User: The target is a putative gamma-glutamylcyclotransferase from Reinekea blandensis.

Target sequence: MTESTMTHVFTYGTLMDAQIMADVCQARFQSTPATLSAFRRRRVVDEPYPAITPDASETVEGLLYTDVSLDALKRLDHFEGPLYDRQIVTVIDQQGQLQTAEAYVLRPENIAQLSDELWTLDWFQEQGRSLFVNEYRGFRDR

Starting nanobody, numbered sequentially like the target: DVQLQASGGGSVQAGGSLRLSCVASQNIDGFYNMGWYRQVPGSQRERVALIHGGFTFYAGSVEGRFTISRDNAKNSIYLQMNNLKPEDSAVYYCRARSSGDYWGQGTQVTVSS

The two are predicted to dock like this:
């Protein structure tokens, strides 16, 4: 049995873009900046999006979306696919409070797909987003 | 060890259609990224279509003309290519990614004017 639940989702990559998040979830959720300690974020090989893996020496900045519905979680799972596992994590919000959330973490068997290139929101907004959005718009409609 | 077998290429007049197939040697449910690339001699391979998770992506040059799809029951992905142009002539390669990164051997598409 699966009950209807609301959960928080910590995002650290393309889903920090509110329009991308809304398109995937078919809904909008409130968000606030948050940080996830003891993970590193790097670019996936040959892709404009990132993944995170455990690393005690690094911290990941991202957005905490609150009260994400079960239907939206199913859509997010579908969007992210089997590159990641959705895991329970603890993040620190803007008020310094610990929040329980879920995040998409690279499956260990896929570690070879993670590069050493840094991924940042600034880079994504300036250069990576147009790469991502151009490919994303590739529906046959004319 | 995953093997990808691409097929369906051939010669066609401009404006025509072809359907490419790529069959994997094992179940494809675990592939997070499956796509089609093409290469003209002397150039780098370019990605023309991609399935990532539940979403599809296309290069601008083929948008509206090509459709990628997958059939997990047949361990296959497809590329339906409509309204073909001479500039679509190339060797087409399928690619699938999971814990490894696998390429098919390619299939030639030739579009005559």
């Amino acid at each position: 049995m699966t009950e209807s639940t609301m959960t928080h989702v910590f995002t650290y990559g393309t889903l920090m873009d509110a329009q991308i998040m809304a398109d995937v979830c078919q809904a909008r959720f409130q968000s606030t900046p948050a940080t996830l300690s003891a993970f590193r974020r790097r670019r996936v090989v040959d892709e404009p999006y990132p993944a995170i893996t455990p690393d005690a020496s690094e911290t990941v900045e991202g957005l905490l979306y609150t009260d994400v519905s079960l239907d939206a979680l199913k859509r997010l799972d579908h969007f992210e696919g089997p590159l990641y596992d959705r895991q329970i994590v603890t993040v620190i919000d803007q008020q310094g409070q610990l929040q329980t959330a879920e995040a998409y973490v690279l499956r260990p068997e896929n570690i070879a797909q993670l590069s050493d290139e840094l991924w940042t929101l600034d880079w994504f907004q300036e250069q990576g987003r147009s790469l991502f959005v151009n490919e994303y718009r590739g529906f046959r409609d004319r | 060890d995953v093997q990808l077998q691409a097929s369906g290429g051939g010669s066609v007049q401009a404006g025509g259609s072809l359907r490419l197939s790529c069959v994997a040697s094992q179940n494809i449910d675990g592939f997070y990224n499956m796509g089609w690339y093409r290469q003209v001699p002397g150039s780098q391979r370019e990605r023309v279509a991609l399935i990532h998770g539940g979403f599809t992506f296309y290069a601008g040059s083929v948008e509206g003309r090509f459709t990628i799809s997958r059939d997990n029951a047949k361990n296959s992905i497809y590329l339906q290519m409509n309204n073909l142009k001479p500039e679509d002539s190339a060797v087409y390669y399928c690619r699938a990614r999971s814990s490894g990164d696998y390429w098919g051997q390619g299939t030639q598409v030739t579009v005559s004017s």

All structures and effects here are computed, with each outcome drawn from a comparison of predicted interfaces rather than from measurement.

The first variant makes the nanobody swaps D29->A and R97->L. In CDR1, D29 grazes the target's P82. In CDR3, R97 forms a salt bridge with the target's E47 and hydrogen bonds to Q113 and the V45 backbone. What happens?

Reply: The variant is expected to be a much weaker binder, so the starting design remains the incumbent, the best so far. No reliable pose emerges. Leucine cannot make arginine's polar contacts, which is the likelier cause, though D29->A may contribute.

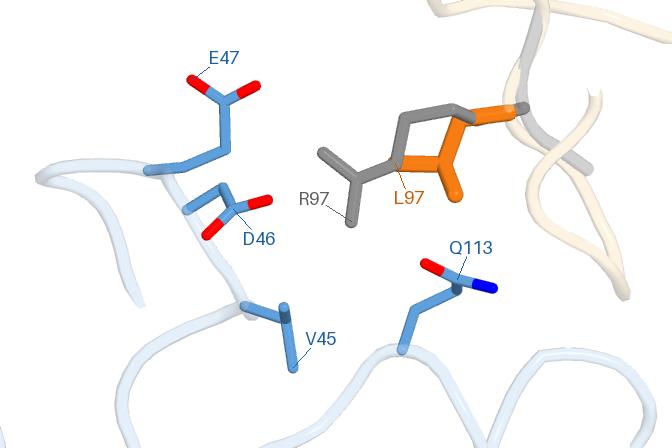
R97->L overlaid on the incumbent's pose near target V45, D46, E47 and Q113, with the old side chain gray, the new one orange and target residues blue. Dashes in these pictures mark polar contacts in a single prediction; the discussion ignores those that don't recur across predictions.

User: What about Y32->L with S99->W? Y32 in CDR1 rests against the target's P82 and L83 and hydrogen bonds to Q113, while the backbone of S99 in CDR3 bonds to N110.

Reply: Together they are predicted to diminish binding sharply. The nanobody's placement becomes uncertain. Leucine may fit less well than a flat ring, or tryptophan may crowd the loop.

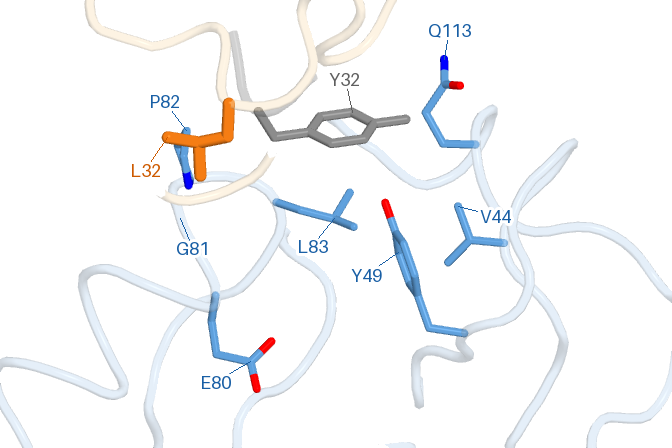
Y32->L overlaid on the incumbent's pose, with target Y49, P82, L83 and Q113.

User: Suppose Y32->G removes that ring, and D101->Y replaces a CDR3 aspartate lying close to the target's similarly charged D46?

Reply: A large reduction in affinity is expected. There is no dependable pose to inspect, but any relief of charge repulsion may be outweighed by losing the side chain that covers the target's P82 and L83.

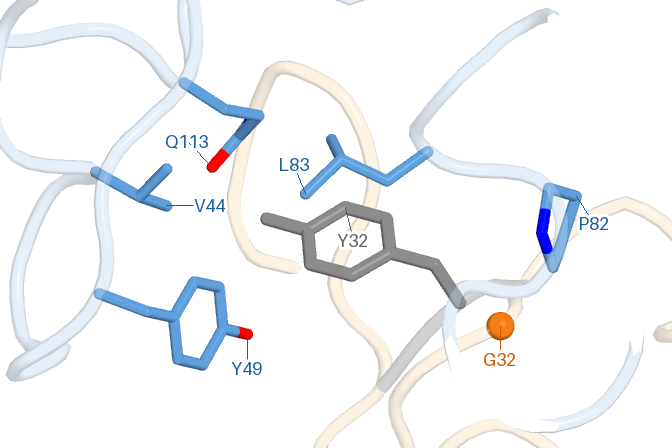
Y32->G overlaid on the incumbent's pose, with target P82, L83 and Q113.

User: How do F57->Y and S99->R fare? F57 in CDR2 leans on the target's E135 and Y136, and S99 has its backbone bond to N110.

Reply: This pair is predicted to diminish binding greatly. The docking is too uncertain to assign contacts. The added hydroxyl could be awkward to bury, or the long, charged arginine could disturb CDR3.

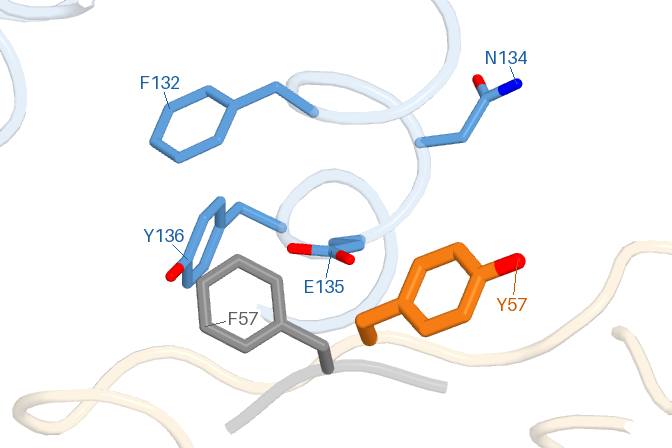
F57->Y beside target F132, N134, E135 and Y136.

User: Next come N33->T and S98->A. N33 in CDR1 hydrogen bonds to the target's E47, and S98 in CDR3 only brushes N110 and Q113.

Reply: Small as they are, these swaps are expected to reduce affinity substantially. No clear arrangement is modelled. Threonine may be too short to reach the target's E47 as asparagine does, although S98->A could also matter.

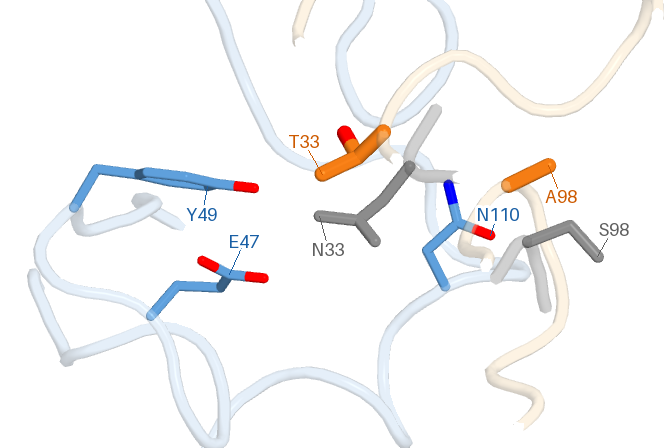
S98->A and N33->T with target E47, Y49 and N110.

User: And T56->S with R97->T? T56 in CDR2 has slight contact with the target's E135 and F139, while R97 engages V45, E47 and Q113.

Reply: Expect a far weaker binder from the prediction. The pose is unresolved. Threonine is polar but lacks arginine's reach and charge, so I suspect the swap at 97 more than the conservative one at 56.

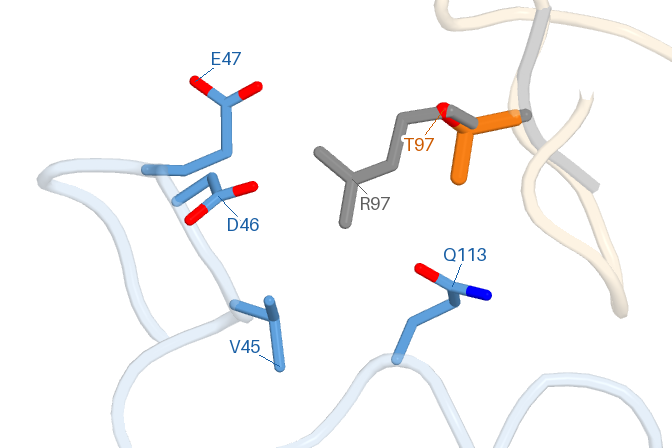
R97->T overlaid on the incumbent's pose, with target V45, D46, E47 and Q113.

User: What if CDR1 takes F31->L and Y32->R? F31 skims the target's P82, and Y32 lies against P82, L83 and Q113.

Reply: Binding is predicted to diminish steeply. The nanobody finds no convincing position. Arginine would bring a charge to a largely nonpolar patch, and losing F31 might also reshape the loop.

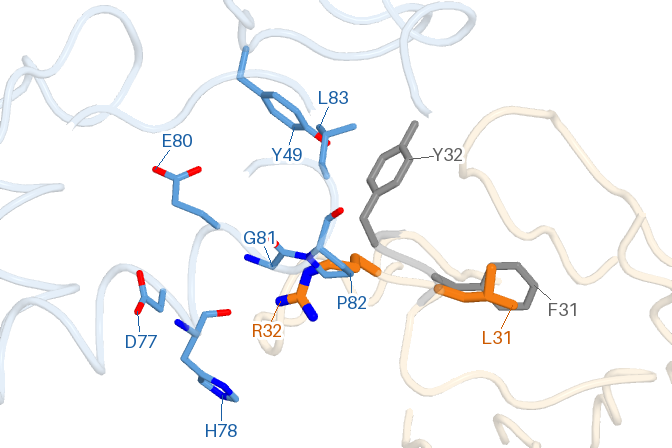
Y32->R and F31->L overlaid on the incumbent's pose, with target H78, P82 and L83.

User: Another variant pairs G30->K with Y32->H. G30 sits at the edge of the target's P82, beside the patch Y32 covers.

Reply: It is expected to be a weaker binder, though the drop is less severe than the earlier ones. Its contacts cannot be trusted. Histidine keeps a ring, but a smaller, more polar one, and lysine may restrict a turn that glycine allows.

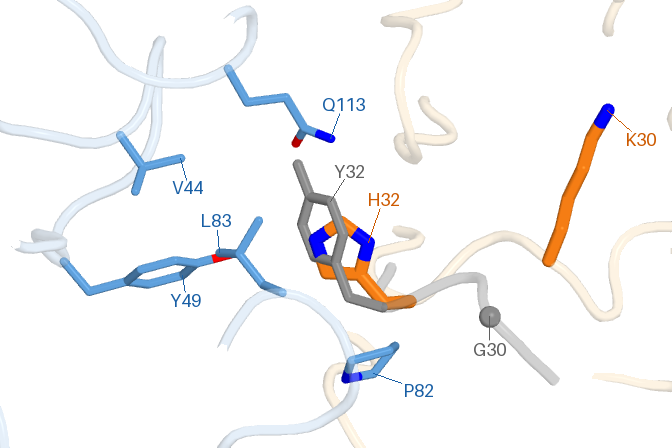
Y32->H and G30->K with target P82, L83 and Q113.

User: In CDR2, what do G53->S and Y58->W do? G53 lightly contacts the target's H78, F79 and G81, and Y58 lies against G138.

Reply: They are expected to reduce affinity considerably. No well-defined complex results. Both add bulk near the target, so crowding is plausible, but the prediction does not show where.

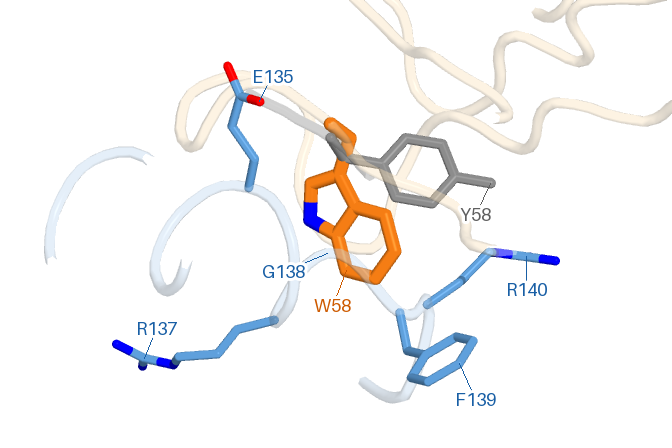
Y58->W overlaid on the incumbent's pose, with target E135, G138 and F139.

User: Consider R95->T with S99->T. R95 in CDR3 forms a salt bridge with the target's D46, and the S99 backbone bonds to N110.

Reply: The combination is predicted to diminish binding. Its placement is doubtful. Without R95, the target's D46 would lose a positive partner while still facing the nanobody's D101, though branching at 99 could also play a part.

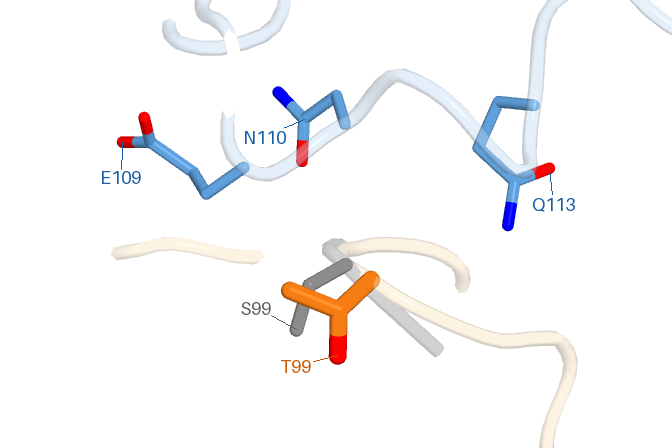
S99->T with target E109, N110 and Q113.

User: How about Y32->F and T56->A? Y32 covers the target's P82 and L83 and hydrogen bonds to Q113, while T56 grazes E135 and F139.

Reply: This variant is expected to enhance affinity greatly, and it becomes the incumbent, carrying both swaps forward. F32 still nestles against the target's P82, L83 and Q113, without the hydrogen bond, and A56 just brushes N134.

The pose also shifts. The nanobody's H52 gains a bond to the target's F79 backbone, F57 moves from Y136 to F132, and framework E63 meets Y136. Framework R47 loses its salt bridge to the target's E135, and G54 loses its backbone bond with H78. Dropping the hydroxyl may let the ring and its neighbors settle better, but T56->A could share the credit.

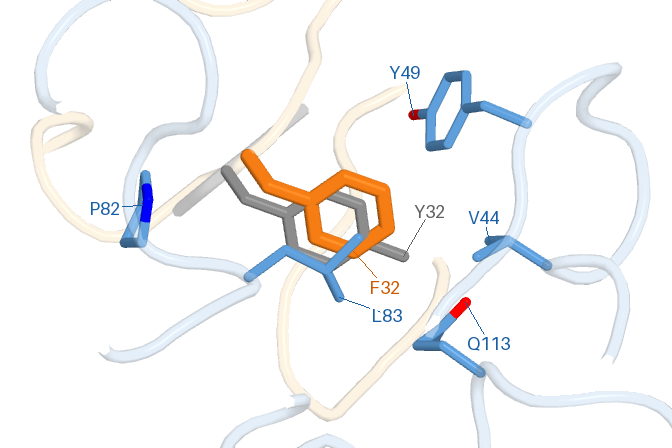
Y32->F with target V44, Y49, P82, L83 and Q113.

User: On that incumbent, what about D29->L and D101->F? D29 is marginally in contact with the target's P82, and D101 remains near D46.

Reply: A much weaker binder is expected. No trustworthy pose is found. Removing a like charge is evidently not enough here, perhaps because these hydrophobic replacements suit their surroundings poorly.

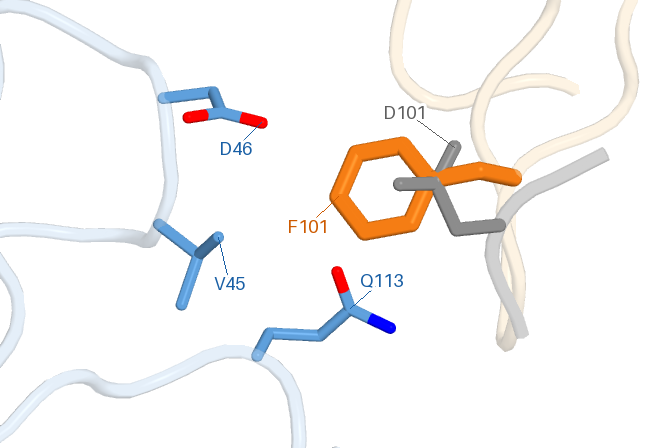
D101->F with target V45, D46 and Q113.

User: Suppose F32->Y restores the tyrosine, along with S98->G? F32 contacts the target's P82, L83 and Q113, and the S98 backbone now bonds to Q113.

Reply: That is predicted to diminish binding markedly. Y32 regains its hydrogen bond to the target's Q113, and G98 keeps the backbone bond. The pose shifts, restoring the nanobody's R47 bridge to E135 and F57 contact with Y136. It loses the H52 bond to F79, along with F57 against F132 and E63 against Y136.

This partial reversal suggests that the hydroxyl favors a poorer arrangement despite its hydrogen bond, although glycine may also loosen CDR3.

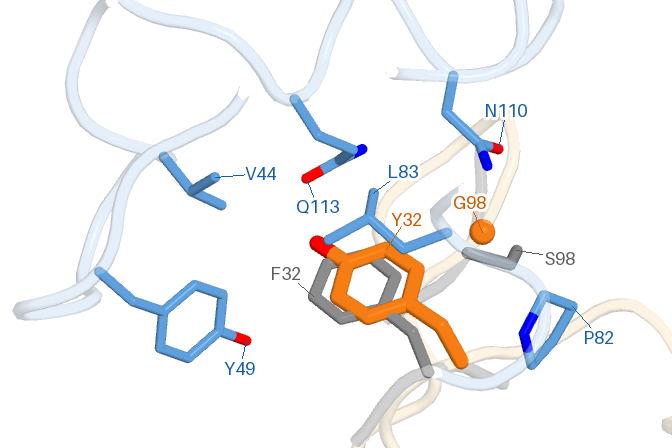
F32->Y and S98->G with target P82, L83, N110 and Q113.

User: What follows from A56->N and R97->H? A56 is just within reach of the target's N134, and R97 still holds V45, E47 and Q113.

Reply: The swaps are expected to reduce affinity heavily. The binding mode is unclear. Histidine is shorter and mostly neutral, so, like leucine and threonine, it probably cannot take over arginine's role. Each of those came with a second swap, however.

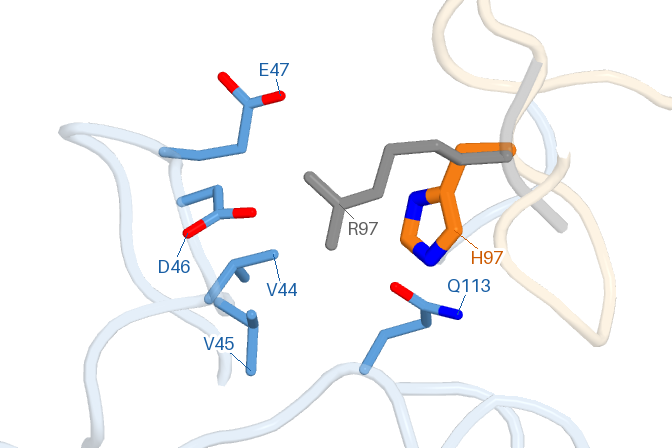
R97->H overlaid on the incumbent's pose, with target V45, E47 and Q113.

User: And G30->F with N33->S? G30 borders the target's P82, and N33 now hydrogen bonds to both E47 and Y49.

Reply: Predicted binding diminishes by a wide margin. The complex cannot be placed with confidence. Serine, like threonine, may fall short of asparagine's partners, while phenylalanine could strain CDR1.

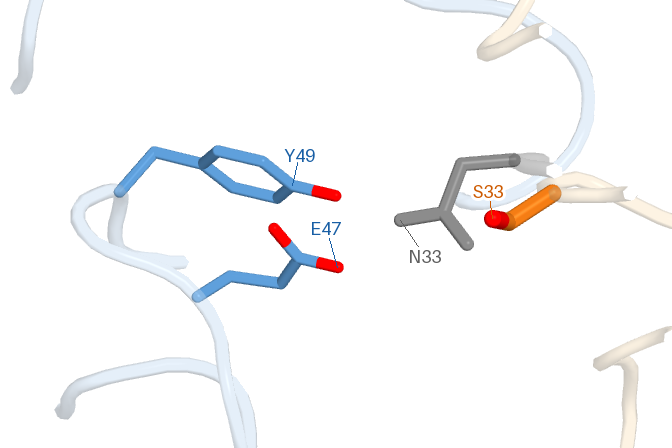
N33->S with target E47 and Y49.

User: What of Y58->L and D101->S? Y58 now rests on the target's E135, and D101 sits by D46.

Reply: This one is expected to be a far weaker binder. There are no dependable contacts to explain it. Leucine gives up a broad ring, and serine's small size argues against bulk alone explaining the losses among variants at 101. That aspartate may have a useful role despite its charge.

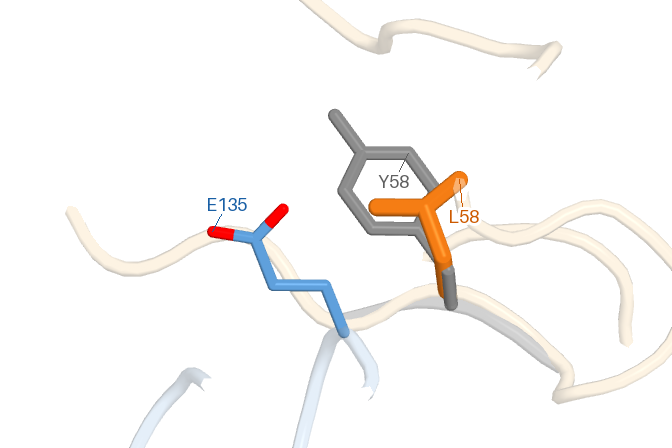
Y58->L overlaid on the incumbent's pose, with target E135.

User: How do I28->L and G100->D compare? I28 in CDR1 has no lasting contact with the target, and the backbone of G100 in CDR3 bonds to the target's Q113.

Reply: They are predicted to boost binding, and both pass into the new incumbent. L28 stays off the target, and D100 retains the backbone bond. The nanobody's E63 loses contact with the target's Y136, and S99 loses a backbone bond to Q113. These contacts do not explain the gain. Either swap might steady its loop.

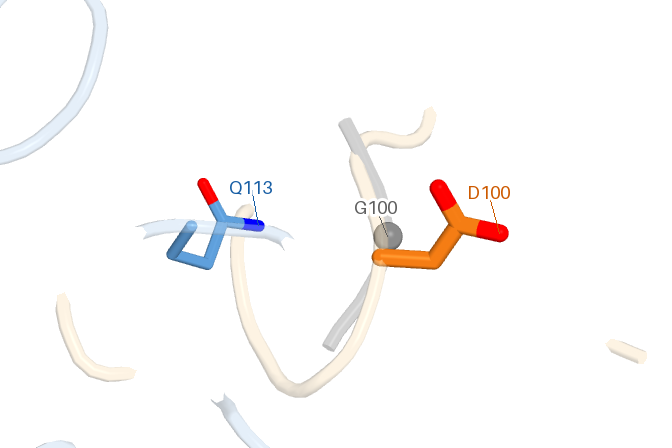
G100->D beside target Q113.

User: Which design is best overall, and what does this target want?

Reply: The best carries I28->L, Y32->F, T56->A and G100->D. It is expected to be a much stronger binder than the start, with moderate confidence in its modelled interface.

Final sequence: DVQLQASGGGSVQAGGSLRLSCVASQNLDGFFNMGWYRQVPGSQRERVALIHGGFAFYAGSVEGRFTISRDNAKNSIYLQMNNLKPEDSAVYYCRARSSDDYWGQGTQVTVSS

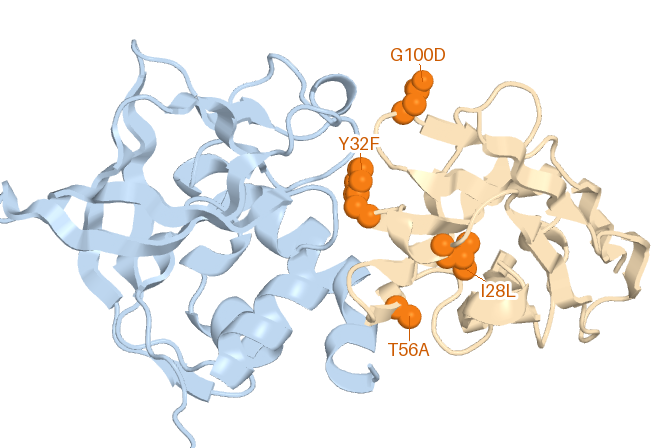
The final complex, with the target pale blue, the nanobody pale orange and side chains that differ from the start as orange spheres.

The predictions favor positive and polar side chains facing the target's acidic loop. The nanobody's R95 pairs with D46, its R47 and R97 pair with E47, and its N33 bonds to E47 and Y49. R97 also reaches the target's Q113 and V45 backbone.

Elsewhere they favor rings: a phenylalanine at 32 over the target's P82 and L83, H52 against Y49 and F79, F55 against F79 and F139, and F57 against E135, Y136 and F139. In CDR3, the backbones of S98 and D100 and the residue D101 bond to the target's Q113, while the S99 backbone holds N110.

Because every variant pairs its swaps, individual preferences remain inferences. The predictions argue against shortening N33, R95 or R97, putting tyrosine or a nonaromatic residue at 32, adding bulk at 30 or 99, and replacing D101 merely because it lies near another negative charge.